Editing a nanobody against ClpS

The target is the bacterial ATP-dependent Clp protease adapter protein ClpS: MPKGKPRAKPEGDVEVVTEKGTRTEKPRLWRVILHNDDYTTMEFVIEVLTSVFNKTAAEATDLMWQVHRRGACVAGVYTHEVAETKIGRVEAMAREAEFPFLATMERDE

The starting binder is a nanobody, numbered sequentially along its chain: EVQLVESGGGLVQTGDSLRLSCAASGSIANAKAVAWFRQAPGKQRELVARVYSDGITYYADFAKVRFTISRDTAKQTVYLQMSSLRPEDTAVYYCAVVLRNIRYWGQGTQVTVSS

Folding the sequences together gives this model.
Amino acid sequence: MPKGKPRAKPEGDVEVVTEKGTRTEKPRLWRVILHNDDYTTMEFVIEVLTSVFNKTAAEATDLMWQVHRRGACVAGVYTHEVAETKIGRVEAMAREAEFPFLATMERDE
Amino acid sequence: EVQLVESGGGLVQTGDSLRLSCAASGSIANAKAVAWFRQAPGKQRELVARVYSDGITYYADFAKVRFTISRDTAKQTVYLQMSSLRPEDTAVYYCAVVLRNIRYWGQGTQVTVSS
């Protein structure tokens, strides 16, 4: 089992076909990072963490404080496609709430 | 894929001003955000300033009065104007841009502020 997964198992497990049509190469994992700003409320950050990243209330509160105090947190680790989908959901929520709340992804090395 | 190269760092005296530049290898017109971070020895990398695509800015408390982030999308360049520099501003300064949800980093430029 891969170390450091924020969920029980990665979603969207996909066998990757190589450039010549073979498969079994594991996709690289990506960290989704949530970033602090002066406008996004603590309540919204918690709502994002619970609804998009499936954190418990306690986990979401701890991560929200990390965002507030350290400027950012790791919300979870996923395959590329899942990370992009989750960022899209955060962006939709932020746009609806009119917050500039920024989410990004980077390779989990 | 974008490469970022910072310049303009160096050794300066307390009270001096310094302008950092960050040249991007490609267009940053569609960047969701551009930013400067810094990292002092033994400390976490911390945000200095960010500007979003809509022009909204965000500054760390230590930077709000003394530092100004700007961007020139026509020149693919991000700037950090620093004034009234203090020894605690000594750090490696990193440029970052967010393109297609990925944050890209420069290699950093050293700023050292002596008494």

The site on ClpS combines helix residues Ile87 and Glu91, strand residues Trp30, His35 and Thr104 to Glu106, and loop residues Asn36 to Tyr39, Pro100 and Leu102. The binder's CDR2 faces the loops, its CDR3 meets the strands and helix, and its CDR1 residue Lys32 forms a salt bridge with the target's Glu91.

Structures and outcomes here are computed rather than measured, with each effect inferred from the modelled interface. Every mutant is made from, and compared with, the best design so far, called the reference.

What does p.Thr57Asn/p.Asn101Gln do to predicted affinity? Result: It lowers it sharply. Binder position 57, in CDR2, only grazes the target's Tyr39 either way. In CDR3, Asn101 rests against the target's Ile87 and Met105 and shares a backbone hydrogen bond with Met105. The longer glutamine keeps that bond but loses the Met105 packing, a possible cost, though the edits cannot be separated.

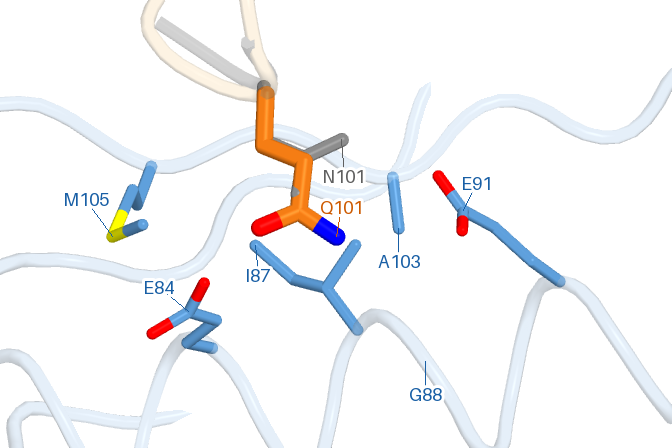
The p.Asn101Gln edit, with the old side chain in gray, the new in orange, and target residues including Ile87, Glu91 and Met105 in blue. Each close-up shows one of several predicted models, with close polar atoms joined by dashes; the description keeps to bonds found in a majority of the models.

Is p.Asn101Glu likely to harm binding? Result: Yes, the predicted loss is large. Glutamate also gives up packing against the target's Met105, and it brings a negative charge close to the target's Glu91. Repulsion and poorer fit probably outweigh the contacts gained elsewhere.

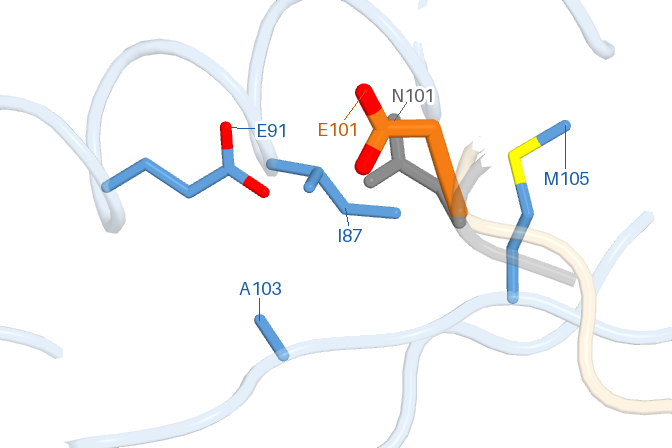
The p.Asn101Glu edit beside target Ile87, Glu91 and Met105.

Good or bad for predicted binding: p.Ser53Lys? Result: Good, and this mutant becomes the reference. Neither serine nor lysine at this CDR2 position touches the target consistently, so the contacts do not explain the gain.

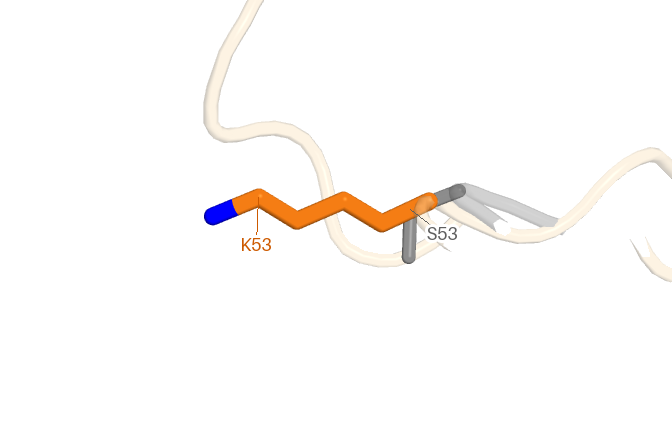
The p.Ser53Lys edit, with no target residue near enough to draw.

How would you characterise the outcome of p.Tyr58Asn/p.Asn101His? Result: Improved predicted binding, and both edits are carried forward. In CDR2, Tyr58 lay across the target's Asn36, Asp37 and Asp38, hydrogen bonding to Asn36. The smaller asparagine sits against Asp37 and bonds to the backbone of Asp38, while the backbone of binder Thr57 gains a bond to the target's Tyr39. His101 keeps its predecessor's contacts and adds a hydrogen bond to the target's Glu91. Either edit, or both, could be responsible.

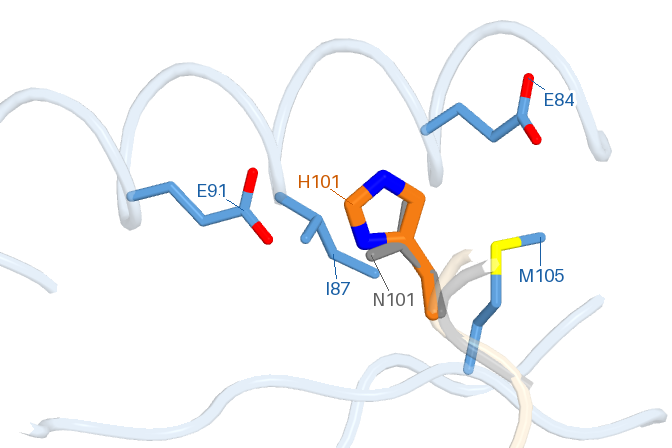
The p.Asn101His edit among target Glu84, Ile87, Glu91 and Met105.

What happens to predicted affinity with p.Arg103Val? Result: It falls steeply. Arg103, in CDR3, forms a salt bridge with the target's Glu106. Valine cannot, and instead meets the target's Thr104 and the backbone of Met105. CDR2 loses contacts with the target's Tyr39, Pro100 and Leu102, while the binder's framework picks up the target's Arg70. This suggests that the salt bridge helps hold the whole nanobody in position.

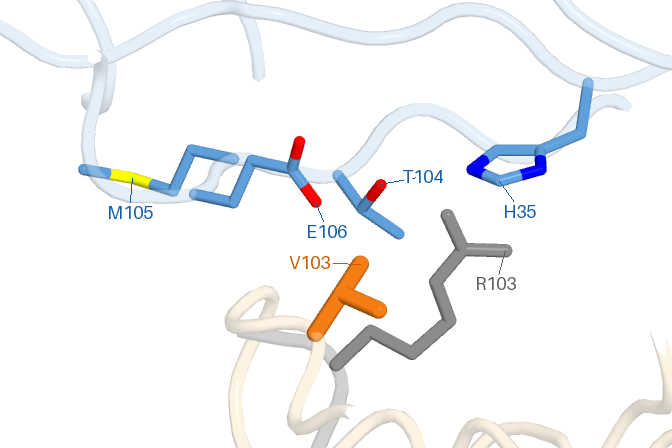
The p.Arg103Val edit near target His35, Thr104, Met105 and Glu106.

Is p.His101Phe likely to be harmful to binding? Result: No, it is predicted to be about neutral, and the reference stays. Phenylalanine loses the hydrogen bond to the target's Glu91 but packs against that residue and Glu84, as well as Ile87 and Met105. The broader packing may offset the missing bond.

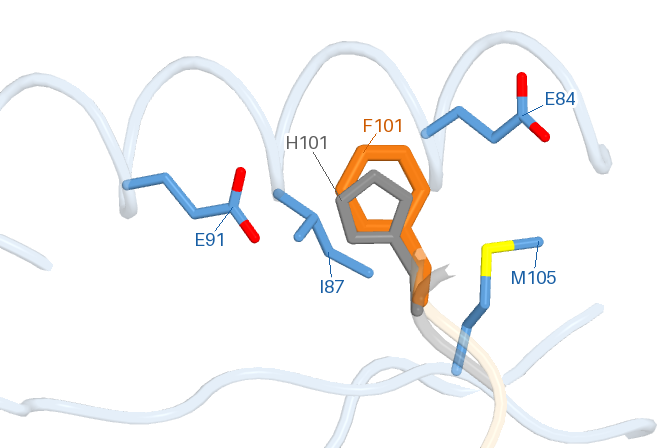
The p.His101Phe edit among target Glu84, Ile87, Glu91 and Met105.

Is p.Arg50Leu/p.Thr57Trp good or bad for predicted binding? Result: Very bad. In the reference, Arg50 of CDR2 bonds to the backbone of the target's Asn36 and leans on its Leu102, while Thr57 bonds to its Tyr39. Leucine has no side-chain hydrogen bond donor, and tryptophan adds considerable bulk. The mutant has no reliable modelled placement, however, so its contacts cannot be read.

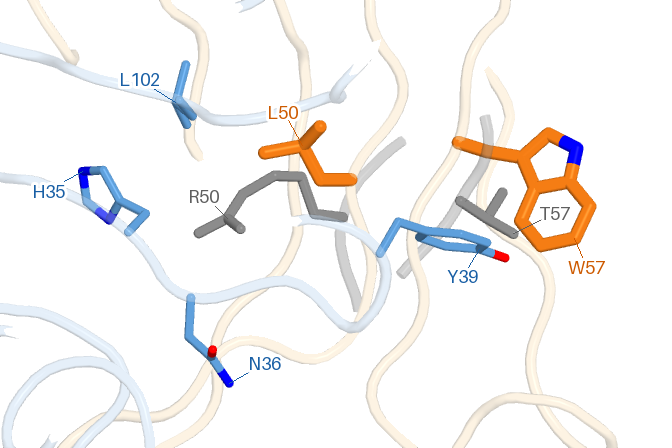
The p.Arg50Leu/p.Thr57Trp edits with target His35, Asn36, Tyr39 and Leu102.

What binding outcome follows from p.Tyr52Arg/p.Arg103Lys? Result: Severely impaired predicted binding. The CDR2 ring that lay against the target's Pro100 is gone, and the partner of the target's Glu106 is shortened, though still positive. The mutant's position is too uncertain to tell which matters.

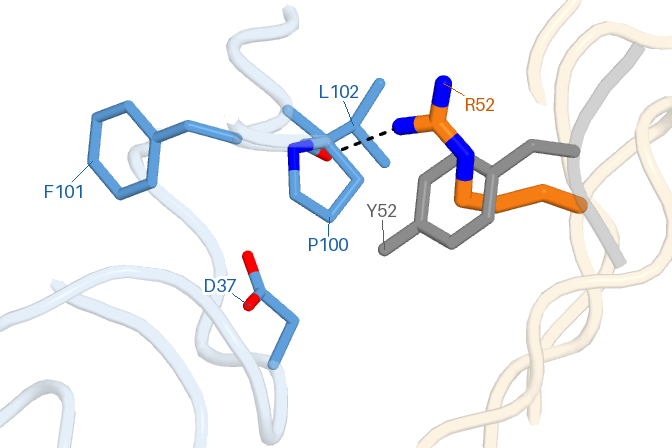
The p.Tyr52Arg edit near target Asp37, Pro100, Phe101 and Leu102.

What does p.His101Val do to expected affinity? Result: It lowers it. Valine still touches the target's Ile87 and Met105 but cannot hydrogen bond to its Glu91. Phenylalanine lost that bond at no clear cost, so perhaps valine is too small to compensate through packing.

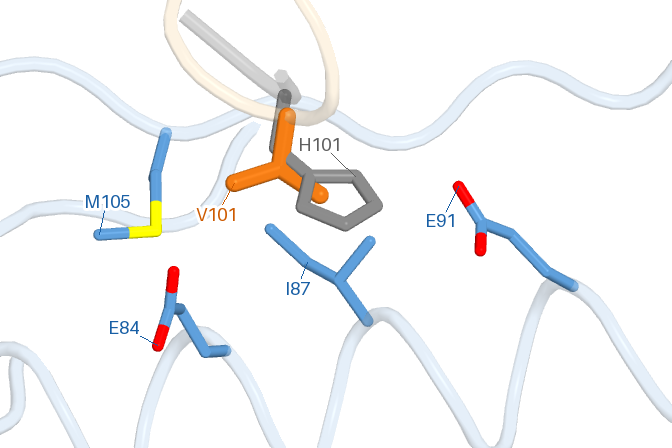
The p.His101Val edit among target Glu84, Ile87, Glu91 and Met105.

Is p.His101Arg/p.Ile102Trp likely to hurt binding? Result: Yes, a large drop is predicted. Both CDR3 side chains grow, one where histidine met the target's helix and the other where isoleucine rested on the target's Trp30. Crowding is conceivable, but there is no dependable modelled arrangement to check it against.

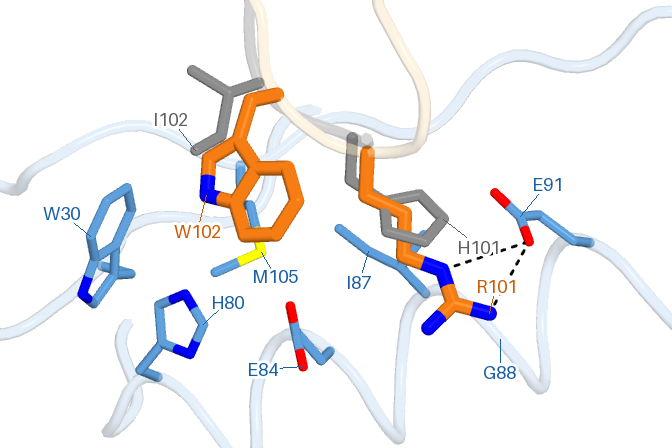
The p.His101Arg/p.Ile102Trp edits with target residues including Trp30, Ile87, Glu91 and Met105.

Good or bad for modelled binding: p.Tyr52Arg/p.His101Lys? Result: Bad, by a wide margin. Arg52 still touches the target's Pro100 and adds a bond to its backbone. Lys101 loses the packing on the target's Met105 and, despite its charge, forms no salt bridge with Glu91. The binder shifts, and CDR2 loses its bonds to the target's Tyr39 and Asp38 backbone. That wider disturbance may outweigh the new bond.

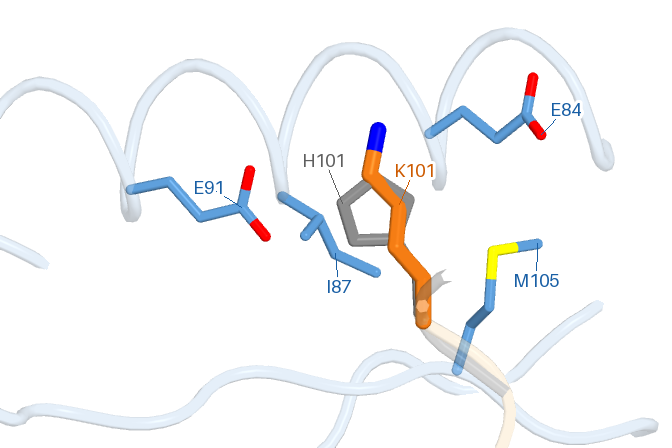
The p.His101Lys edit among target Glu84, Ile87, Glu91 and Met105.

How would you describe the effect of p.His101Leu/p.Arg103Gln? Result: Greatly impaired predicted binding. Leu101 packs against the target's Glu84, Ile87 and Met105, without the Glu91 bond. Neutral Gln103 trades the salt bridge to the target's Glu106 for bonds to His35 and the Met105 backbone. The same CDR2 losses and framework contacts appear as with p.Arg103Val, which points toward position 103 as a likely cause.

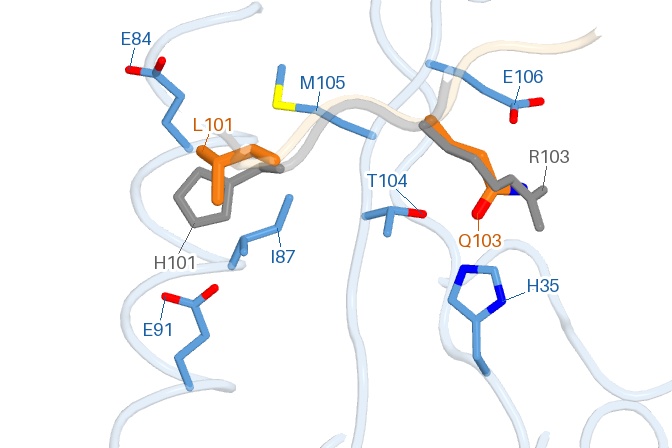
The p.His101Leu/p.Arg103Gln edits with target residues including His35, Ile87, Met105 and Glu106.

What does p.Asn58Lys do to predicted affinity? Result: It reduces it. Lysine forms a salt bridge with the target's Asp38, but binder Lys64, in the framework, loses its own bridge to that residue. Asparagine's contacts go too, as does the bond from binder Thr57 to the target's Tyr39. The new charge pair seems merely to replace an existing one while unsettling its neighbours.

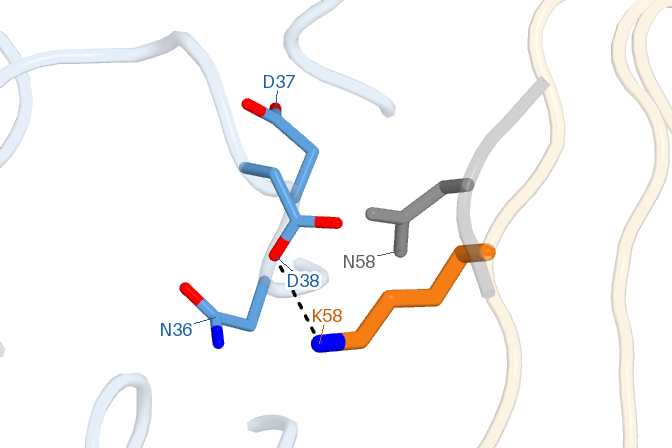
The p.Asn58Lys edit beside target Asn36, Asp37 and Asp38.

Is p.Lys53Ser/p.Asn58Tyr likely to be harmful to binding? Result: Yes, very harmful in the prediction. Both positions return to their starting residues. Ser53 makes no lasting contact, and Tyr58 regains its hold on the target's Asn36 to Asp38. As with lysine at 58, binder Thr57 and Lys64 lose their links to the target's Tyr39 and Asp38. Compact asparagine may leave room for those links, though losing Lys53 may also contribute.

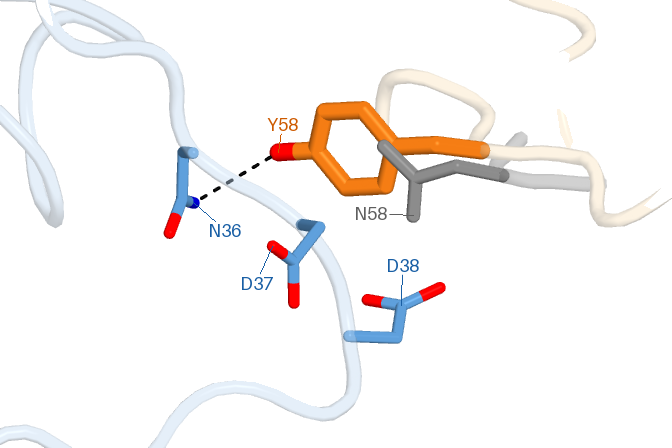
The p.Asn58Tyr edit beside target Asn36, Asp37 and Asp38.

Is p.Tyr52Phe/p.His101Thr good or bad for expected binding? Result: Decidedly bad. Phe52, lacking the hydroxyl, packs against the target's Leu102 instead of Pro100. Thr101 keeps touching the target's Ile87 and Met105 but has no bond to Glu91. Binder Arg50 also leaves the target's Leu102, and binder Lys64 loses its salt bridge. Neither edit can be blamed alone.

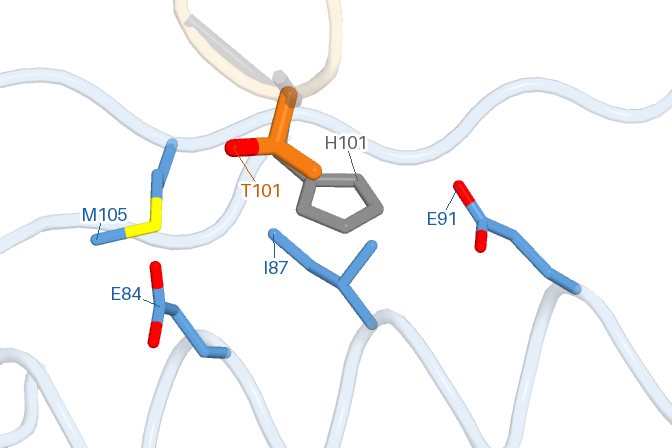
The p.His101Thr edit among target Glu84, Ile87, Glu91 and Met105.

How would you characterise the outcome of p.Val34Leu/p.His101Asn? Result: Improved predicted binding, and this mutant becomes the reference. Position 34, in CDR1, has no steady contact with the target before or after. Asn101 keeps the Ile87 and Met105 contacts but gives up the bond to the target's Glu91, which therefore appears dispensable. Leucine might alter packing within the nanobody, but the contacts do not account for the gain, and neither edit is isolated.

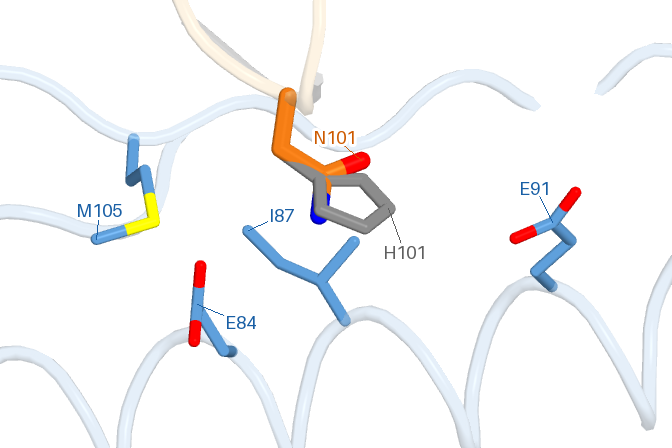
The p.His101Asn edit among target Glu84, Ile87, Glu91 and Met105.

That mutant is the best overall, with far better predicted binding than the start and a confidently modelled interface. It carries p.Val34Leu/p.Ser53Lys/p.Tyr58Asn, with position 101 back at asparagine.

The final sequence is: EVQLVESGGGLVQTGDSLRLSCAASGSIANAKALAWFRQAPGKQRELVARVYKDGITNYADFAKVRFTISRDTAKQTVYLQMSSLRPEDTAVYYCAVVLRNIRYWGQGTQVTVSS

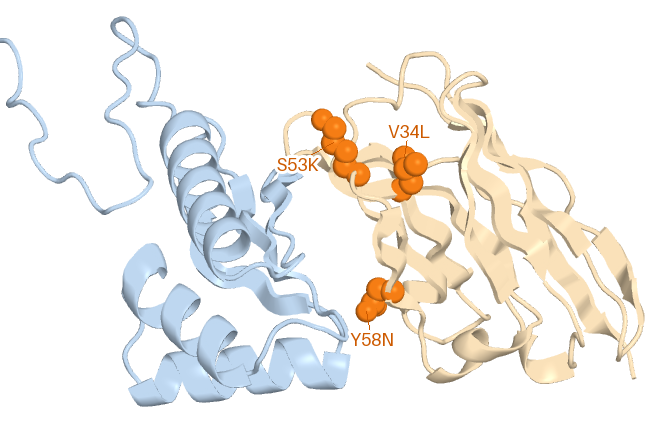
The final complex, with the target pale blue, the binder pale orange and the side chains that differ from the start as orange spheres.

So what does ClpS want from a binder? The predictions favor positive partners for its acidic residues: binder Arg103 for Glu106, Lys32 for Glu91 and Lys64 for Asp38. At binder position 101 they favor asparagine, histidine or phenylalanine, packed against the target's Ile87 and Met105 with the backbone bond to Met105 intact. Along the target's loops, they favor a small polar Asn58, with binder Thr57 bonded to Tyr39.

The best design also keeps binder Arg50 against the target's Asn36 and Leu102, Tyr52 against Pro100 and Ile102 against Trp30, though none was changed alone. Ile56 and Val98, which pack against the target's Tyr39 and Thr104, are untested. Away from direct contact, Lys53 is favored, and Leu34 only as part of a pair.

The predictions disfavor removing the charge at binder position 103, placing lysine at 58, and putting glutamate or valine at 101. Long, flexible side chains at 101 also fare poorly in every mutant that carries them.